# Redesigning a minibinder against a cupin domain-containing protein

Target, a cupin domain-containing protein: MQVFDLKAMKAYSYEERDKNVFYKAKEFKARIIELQAGGEMPTCEMASYVIFYVIEGAAEVRVNQEIINIKEGQCLITEPATLSMRTNDGVKIMGIQVVKS

Starting binder: DRLERFLEVHYRELMRYLIERGLMPGDPAAVQGPGWDLDPEEIEAAIEMMARRMSGEERRRYMREFRRALRRELRQ

Predicted starting complex, target first:
Amino acid sequence: MQVFDLKAMKAYSYEERDKNVFYKAKEFKARIIELQAGGEMPTCEMASYVIFYVIEGAAEVRVNQEIINIKEGQCLITEPATLSMRTNDGVKIMGIQVVKS
Amino acid sequence: DRLERFLEVHYRELMRYLIERGLMPGDPAAVQGPGWDLDPEEIEAAIEMMARRMSGEERRRYMREFRRALRRELRQ
Repeated sequence: MQVFDLKAMKAYSYEERDKNVFYKAKEFKARIIELQAGGEMPTCEMASYVIFYVIEGAAEVRVNQEIINIKEGQCLITEPATLSMRTNDGVKIMGIQVVKS
Repeated sequence: DRLERFLEVHYRELMRYLIERGLMPGDPAAVQGPGWDLDPEEIEAAIEMMARRMSGEERRRYMREFRRALRRELRQ
């Protein structure tokens, strides 16, 4: 059992993105996602359920053809989908992928 | 490592192809690979899911060739 201070966590670059995973179990992985103002998370095809919890800031998330705005304190849960994200002013998000058995 | 690079190449190429064909949303110039840290099984599952966007004949041909190439890669 561990306690994680999400606000204190920092995100690494795309090249070091494995370091953004702060908890890994066979059932799920949890990671930090941080985008600077004007930043983007490129299109990603996810074959798992995904949970986004916004720690700070706001983002526009594309889920297939649908665009959804999320902000601090909100939680988005998606079925497997094509995902992308952008932010005008910056965002810090906890991302969880739930492995299908 | 070699397996992961093999899978990432197929992932990028298929995603770019689908976006260019209008079968998937996105910018083909922005395709980098799996945006998240994905292990090989997760990348393979994503490739299979992307392939479903193609017609049944095209999808079967793609998946057959992909699985053959994957089996060869696993034997090395």

All structures and effects described here are predictions, not measurements, and real binding may differ.

## Round 1: Y11H, G35M and D37P

In the starting binder, Tyr11 on helix 1 hydrogen-bonded to the target's Glu45 backbone. In the following loop, Gly35 grazed the target, while Asp37 lay against target Arg17 and Asp18 and made backbone hydrogen bonds to Lys29 and Arg31. Changing all three gave a far poorer predicted binder. It could not be placed reliably, leaving the cause unclear, and the starting design remained the template for further changes.

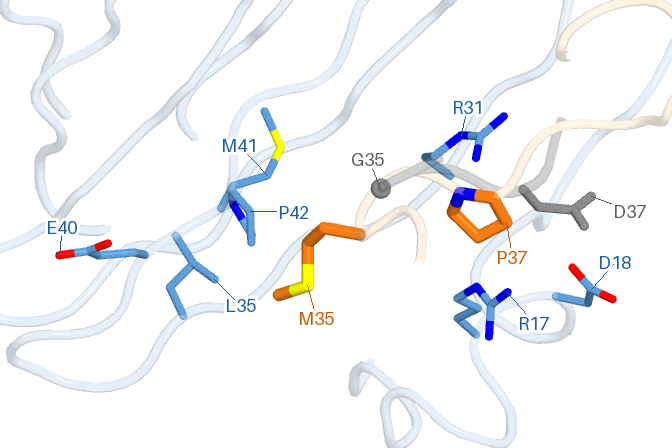
D37P and G35M near target Arg17, Asp18 and Arg31, with old side chains gray, new ones orange and target residues blue. Only one of the repeated predictions is pictured each time, with dashes for its possible hydrogen bonds; the text goes by what most predictions agree on, which may be fewer bonds.

## Round 2: D37N

Binder Asp37, beside target Arg17 and Asp18, became its neutral amide. The variant scored above the template and replaced it. Asn37 hydrogen-bonded to the target's Glu45 backbone, and binder Gly35 and Trp36 gained backbone bonds to target Arg17 and Arg31, respectively, although binder Glu8 lost its salt bridge to Arg17. Removing a negative charge near Asp18 may have helped the loop resettle.

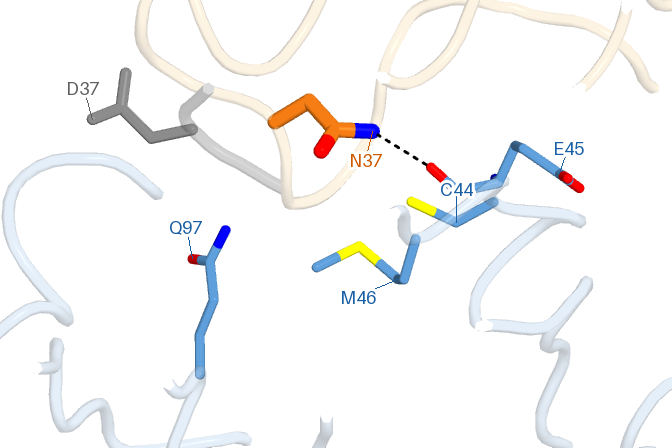
D37N with target Glu45, Met46 and Gln97, the old binder laid onto the new pose.

## Round 3: A30T, D39E and E42D

Binder Ala30 brushed target Pro42, Asp39 paired with target Lys24 and Lys29, and Glu42 on helix 2 engaged target Lys29 and Gln97. Predicted affinity was lower with these changes, and they were dropped. Thr30 made no lasting contact, Asp42 kept both partners, and Glu39 held only Lys24. The missing salt bridge may have mattered, but no change was tested alone.

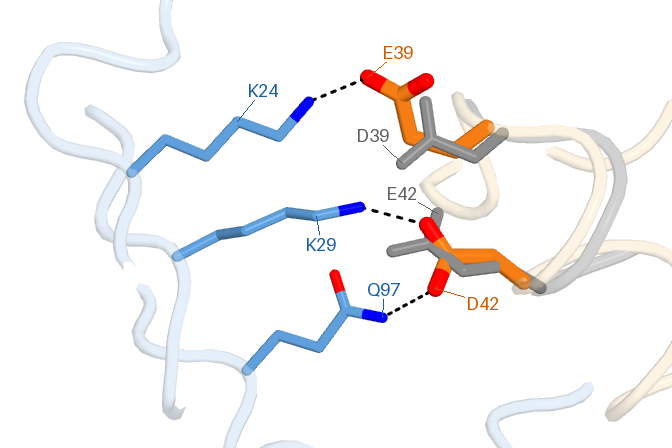
E42D and D39E with target Lys24, Lys29 and Gln97.

## Round 4: W36L, L38D and D39E

Binder Trp36 occupied a largely hydrophobic pocket that included target Ile33, Met41, Met46 and Phe52. Leu38 rested against target Asp18, and Asp39 bridged the target's Lys24 and Lys29. Together the changes were computed to be favorable, and all entered the template.

Leu36 retained those four pocket contacts, with backbone hydrogen bonds to target Arg31 and Gln97. Asp38 formed salt bridges with target Lys29 and Arg31, while Glu39 paired with Lys24. An acid plausibly suits this basic patch better than leucine, though the credit cannot be divided among the three.

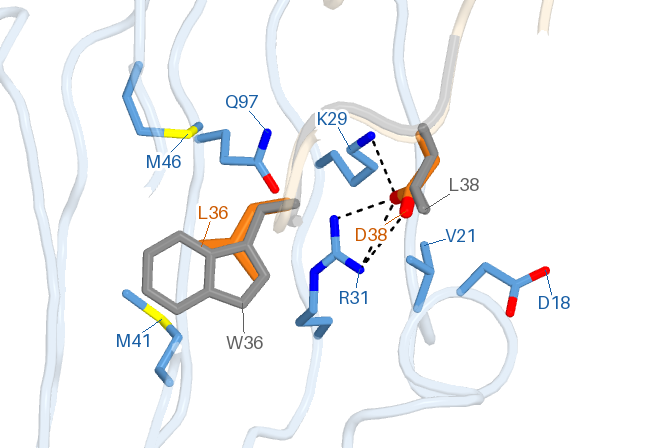
W36L and L38D with target Lys29, Arg31, Met41 and Met46.

## Round 5: D38N

The binder's new Asp38, paired with target Lys29 and Arg31, was changed to asparagine. The result scored below the template. Asn38 hydrogen-bonded to both residues and to target Asp18, but could form no salt bridges. Since the side chains are nearly the same size, the charge itself appears useful here.

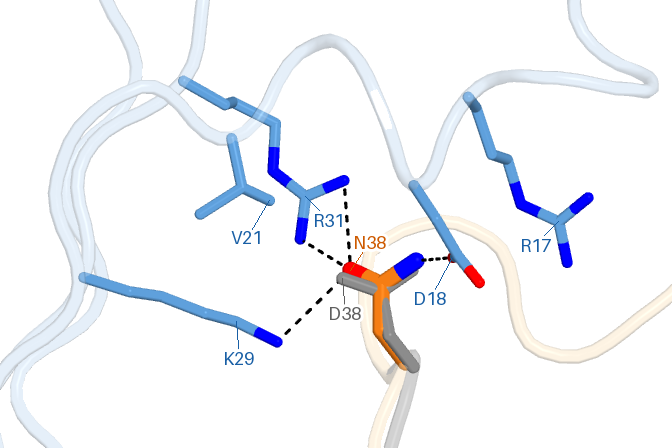
D38N with target Asp18, Lys29 and Arg31.

## Round 6: E42D, A45L and R53K

Along binder helix 2, Glu42 paired with target Lys29, Ala45 grazed target Ala47, and Arg53 engaged target Glu45 and Thr82. This combination was a poorer predicted binder. Both salt bridges survived and Leu45 added little contact, but Lys53 lacked the hydrogen bond to Thr82. Arginine's broad guanidinium group may be better at holding two partners.

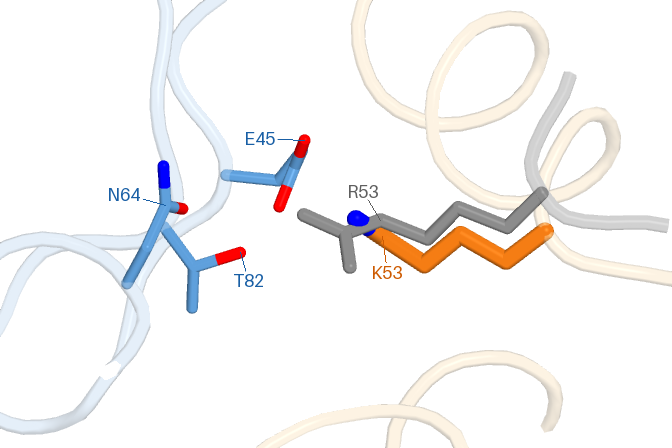
R53K with target Glu45, Asn64 and Thr82.

## Round 7: Y11A

Binder Tyr11, hydrogen-bonded to the target's Glu45 backbone, was trimmed to alanine. Predicted affinity was much lower. Ala11 had no consistent contact with the target, presumably because a methyl group can neither span the gap from helix 1 nor supply the hydrogen bond.

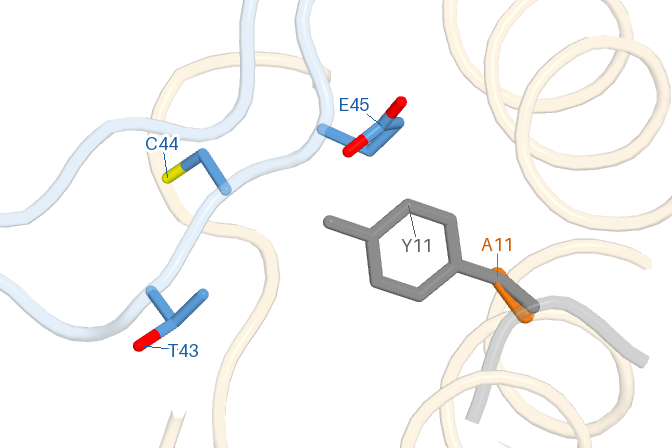
Y11A with target Thr43, Cys44 and Glu45.

## Round 8: P25Y, D38W and R53N

Pro25 in the binder's loop sat against target Asn64 and Thr82, Asp38 paired with target Lys29 and Arg31, and Arg53 held target Glu45 and Thr82. The variant scored far below the template and had no dependable binding pose. Removing two charged anchors while adding two bulky rings could explain that, but the individual effects are unknown.

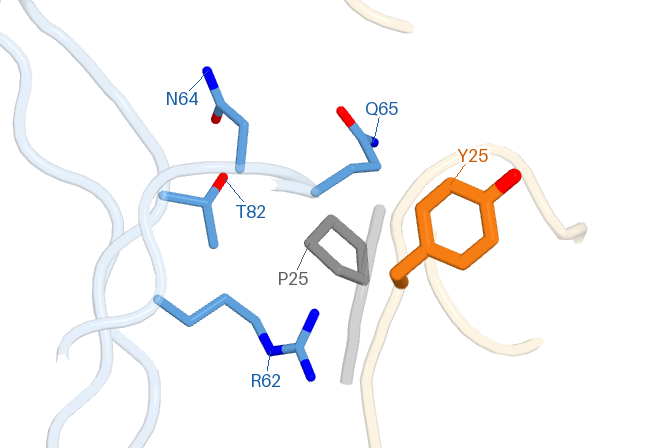
P25Y near target Arg62, Asn64 and Thr82, the variant laid onto the earlier design's pose.

## Round 9: E42H

Histidine replaced binder Glu42, which formed a salt bridge with target Lys29. The change was computed to be strongly unfavorable. His42 only skimmed target Lys29, Gln97 and Val99. Binder Glu39 picked up a bridge to Lys29, but apparently could not make up for exchanging an acid for a mostly neutral ring.

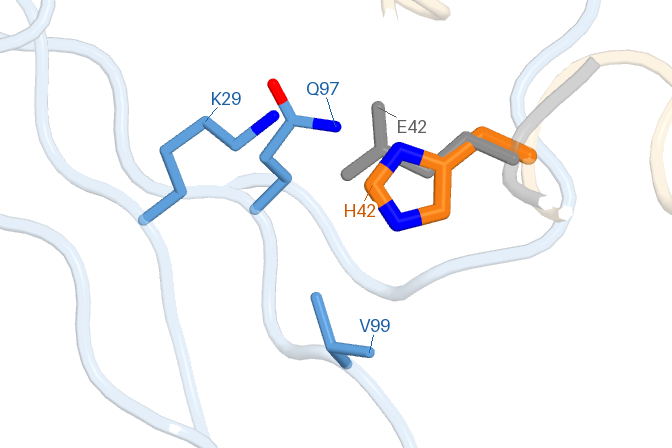
E42H with target Lys29, Gln97 and Val99.

## Round 10: N37L

Binder Asn37 touched target Met46 and hydrogen-bonded to the backbone of the neighboring Glu45. Leucine here made a much poorer predicted binder. It kept the Met46 contact and gained a backbone bond to target Arg17, but the link to Glu45 disappeared. The polar amide therefore seems to matter more than bulk.

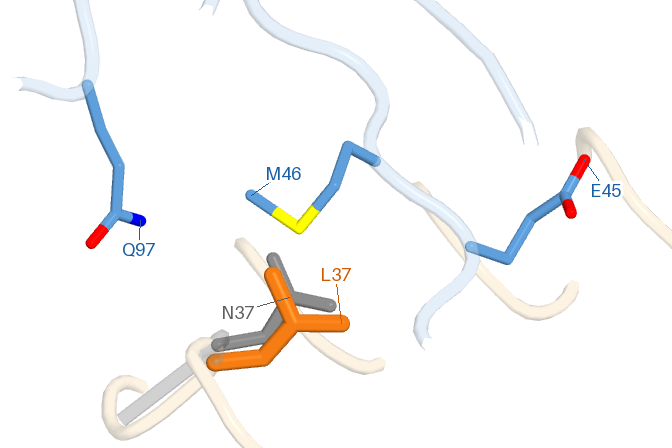
N37L with target Glu45, Met46 and Gln97.

## Round 11: E39P

Binder Glu39, lying along target Lys24 in a salt bridge, became proline. The design scored far below the template. Pro39 made no persistent contact, while binder Gly35 lost its bond to target Arg17 and Asn37 left target Met46. Besides removing a charge, proline's constrained backbone probably distorted the loop.

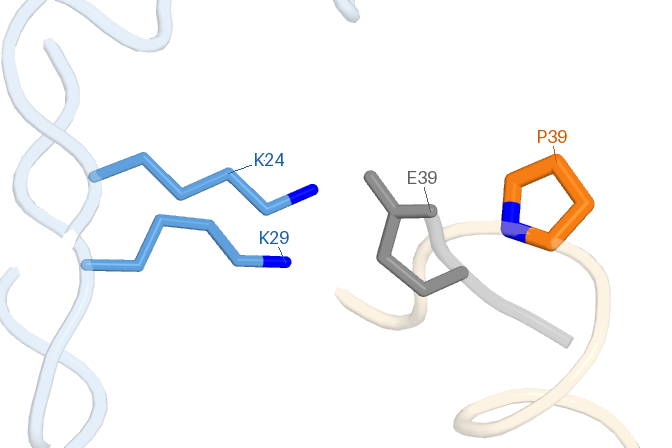
E39P with target Lys24 and Lys29.

## Round 12: E39Y

The same binder glutamate, the partner of target Lys24, was next changed to tyrosine. Predicted affinity was lower. Tyr39 lay against target Lys24 and Lys29 without a salt bridge. Packing along the lysines may have recovered part of what the charge provided, consistent with a smaller penalty than proline's.

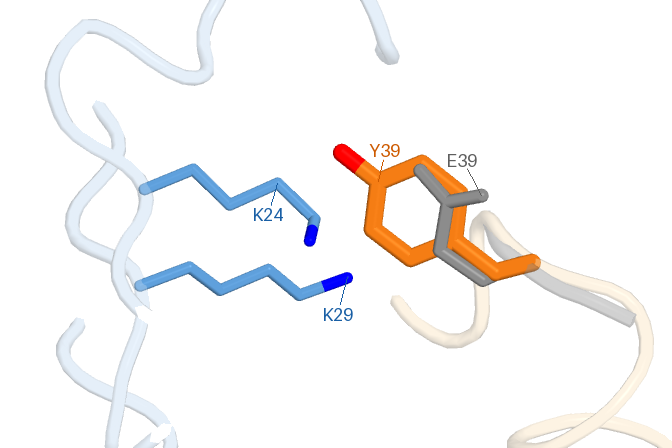
E39Y with target Lys24 and Lys29.

## Round 13: A46V

Ala46 on binder helix 2, which sat against target Glu45, was enlarged to valine. This was computed to be unfavorable. Val46 also reached target Met46 and Ala47, but binder Met24 and Met49 lost contact with target Thr82 and Ala81, respectively. The branched side chain may have wedged the surfaces apart.

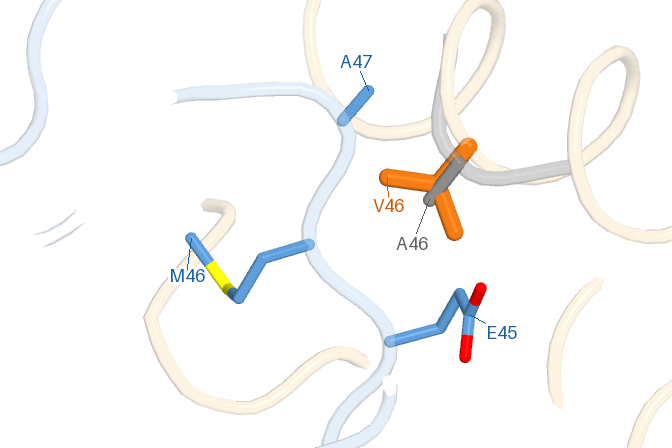
A46V with target Glu45, Met46 and Ala47.

## Round 14: I19M

Ile19 on binder helix 1 had no regular contact with the target. With methionine there, predicted affinity was higher, and the variant became the template. Met19 reached target Thr43, which binder Met15 also touched. The longer, flexible side chain probably extended this patch without displacing its neighbors.

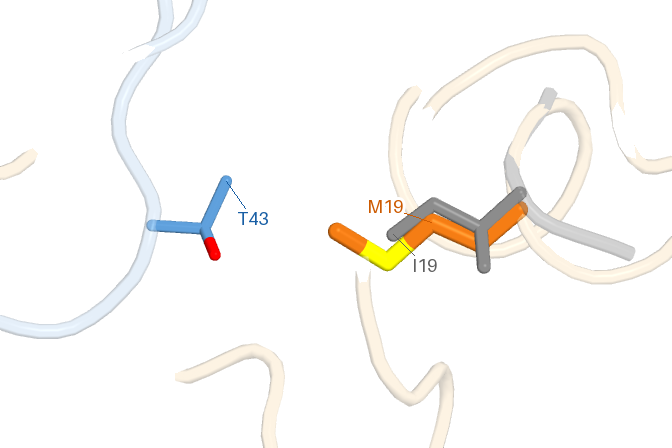
I19M with target Thr43.

## Round 15: Q32P, N37Y and Y62F

Binder Gln32 rested on target Pro42, Asn37 engaged target Glu45 and Met46, and Tyr62 on helix 3 had no stable target contact. The triple change gave a far poorer predicted binder, with no trustworthy pose. Losing the Asn37 amide is a plausible cause given N37L, although the other changes may have contributed.

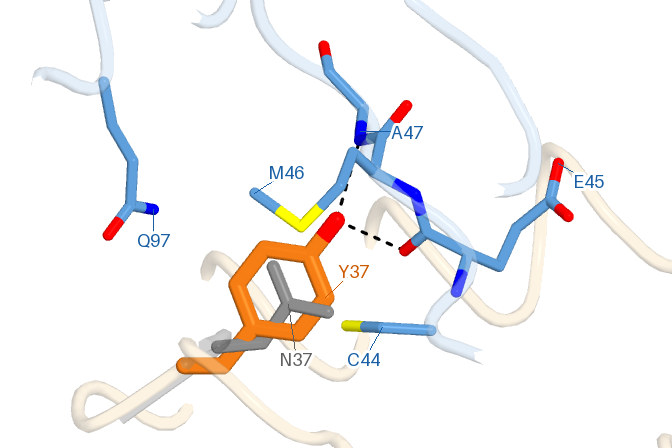
N37Y with target Glu45, Met46 and Gln97.

## Round 16: R53V

Valine replaced binder Arg53, which made a salt bridge to target Glu45 and a hydrogen bond to Thr82. The variant scored far below the template, and its position on the target was uncertain. A short, nonpolar side chain can make neither interaction, suggesting that the arginine helps anchor helix 2.

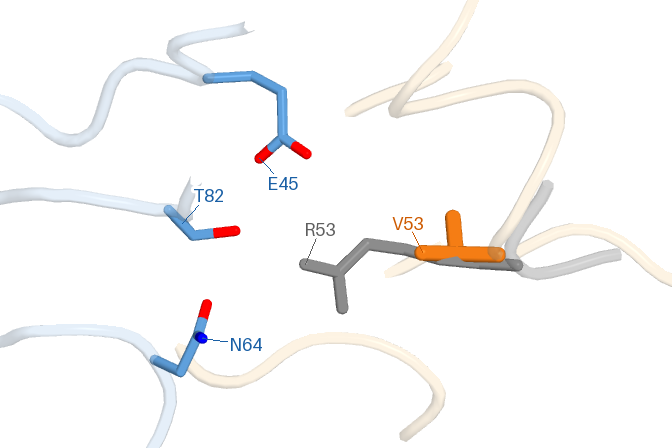
R53V near target Glu45 and Thr82, the variant laid onto the earlier design's pose.

## Round 17: M15V

Binder Met15, lying across target Thr43 and Cys44, was shortened to valine. Computed affinity was much lower. Val15 no longer held the target, and binder Met19, Met24 and Pro25 also lost contacts. Methionine's reach seems to help seat both helix 1 and the adjoining loop.

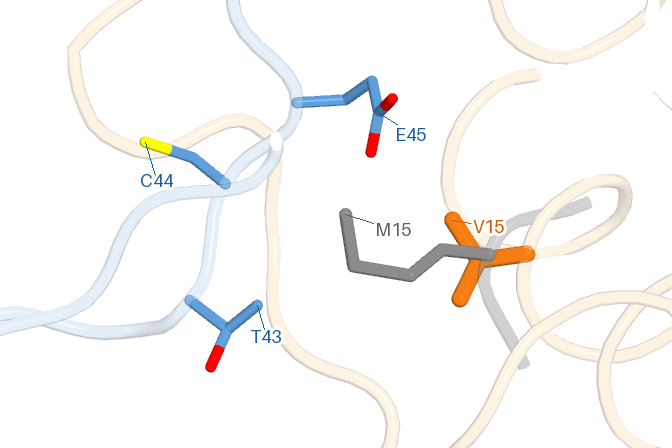
M15V with target Thr43, Cys44 and Glu45.

## Round 18: Y11R

Arginine took the place of binder Tyr11, the hydrogen-bond partner of the target's Glu45 backbone. This was computed to be highly unfavorable. Arg11 merely brushed target Thr43, and several loop contacts disappeared. Taken with Y11A, this suggests that a long, flexible donor cannot replace a hydroxyl positioned by a rigid ring.

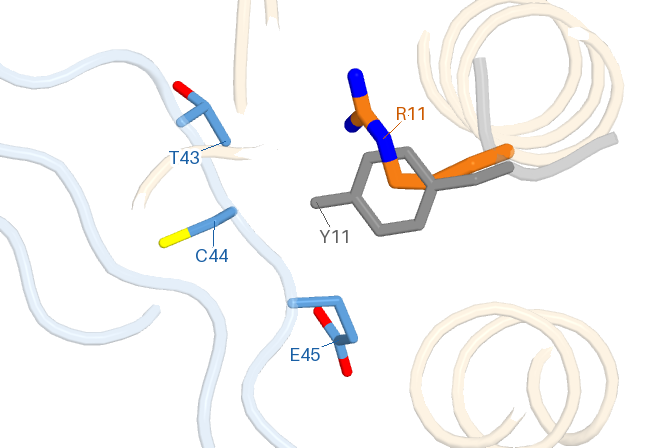
Y11R with target Thr43, Cys44 and Glu45.

## Round 19: P25R, G35I and A46N

Binder Pro25 touched target Asn64 and Thr82, Gly35 made a backbone hydrogen bond to target Arg17, and Ala46 met target Glu45. The variant scored far below the template. Arg25 approached the like-charged target Arg62, Ile35 shifted to target Arg31 and Met41, and Asn46 made only glancing contact. Repulsion and a rearranged loop may both have contributed.

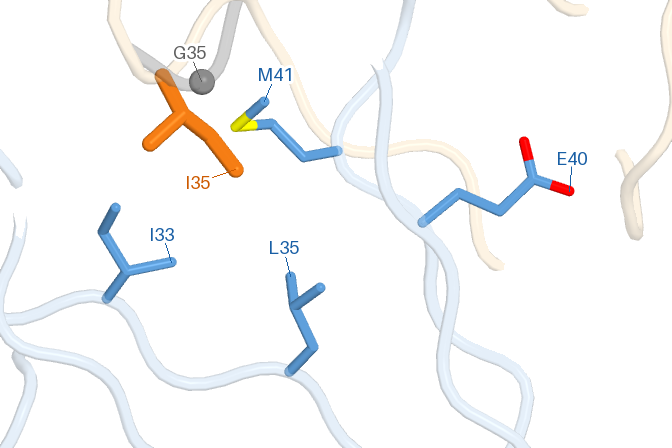
G35I near target Ile33, Leu35 and Met41, the old binder laid onto the new pose.

## The final design and what this target wants

The best design came from round 14 and carried I19M, W36L, D37N, L38D and D39E. It was a far better predicted binder than the start, with a confidently modelled interface.

Final binder: DRLERFLEVHYRELMRYLMERGLMPGDPAAVQGPGLNDEPEEIEAAIEMMARRMSGEERRRYMREFRRALRRELRQ

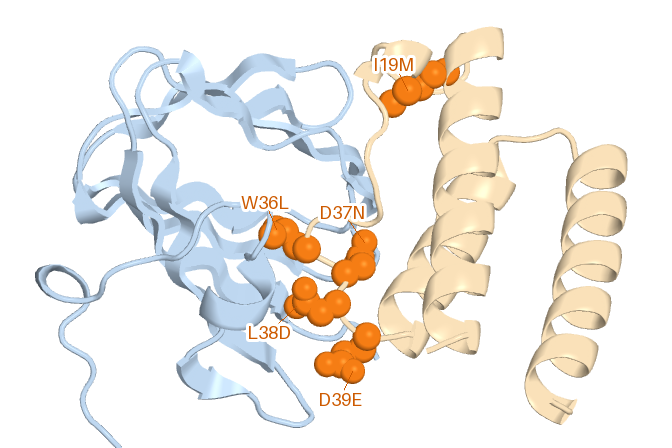
The final complex, with the target pale blue, the binder pale orange and side chains that differ from the start as orange spheres.

The predictions favor a binder loop that places a hydrophobic residue, here Leu36, among target Ile33, Met41, Met46 and Phe52, with acids at binder positions 38, 39 and 42 facing target Lys24, Lys29 and Arg31. They also favor surrounding target Glu45, with binder Tyr11 and Asn37 bonding to its backbone and Arg53 pairing with its carboxylate. Long, flexible methionines suit binder positions 15 and 19 beside target Thr43, while binder position 46 appears best kept small.

The changes to avoid, on these predictions, are neutralizing those acids, replacing the residues that hold Glu45, shortening Met15 or putting proline at position 39. Added packing looked useful where it left the existing contacts in place.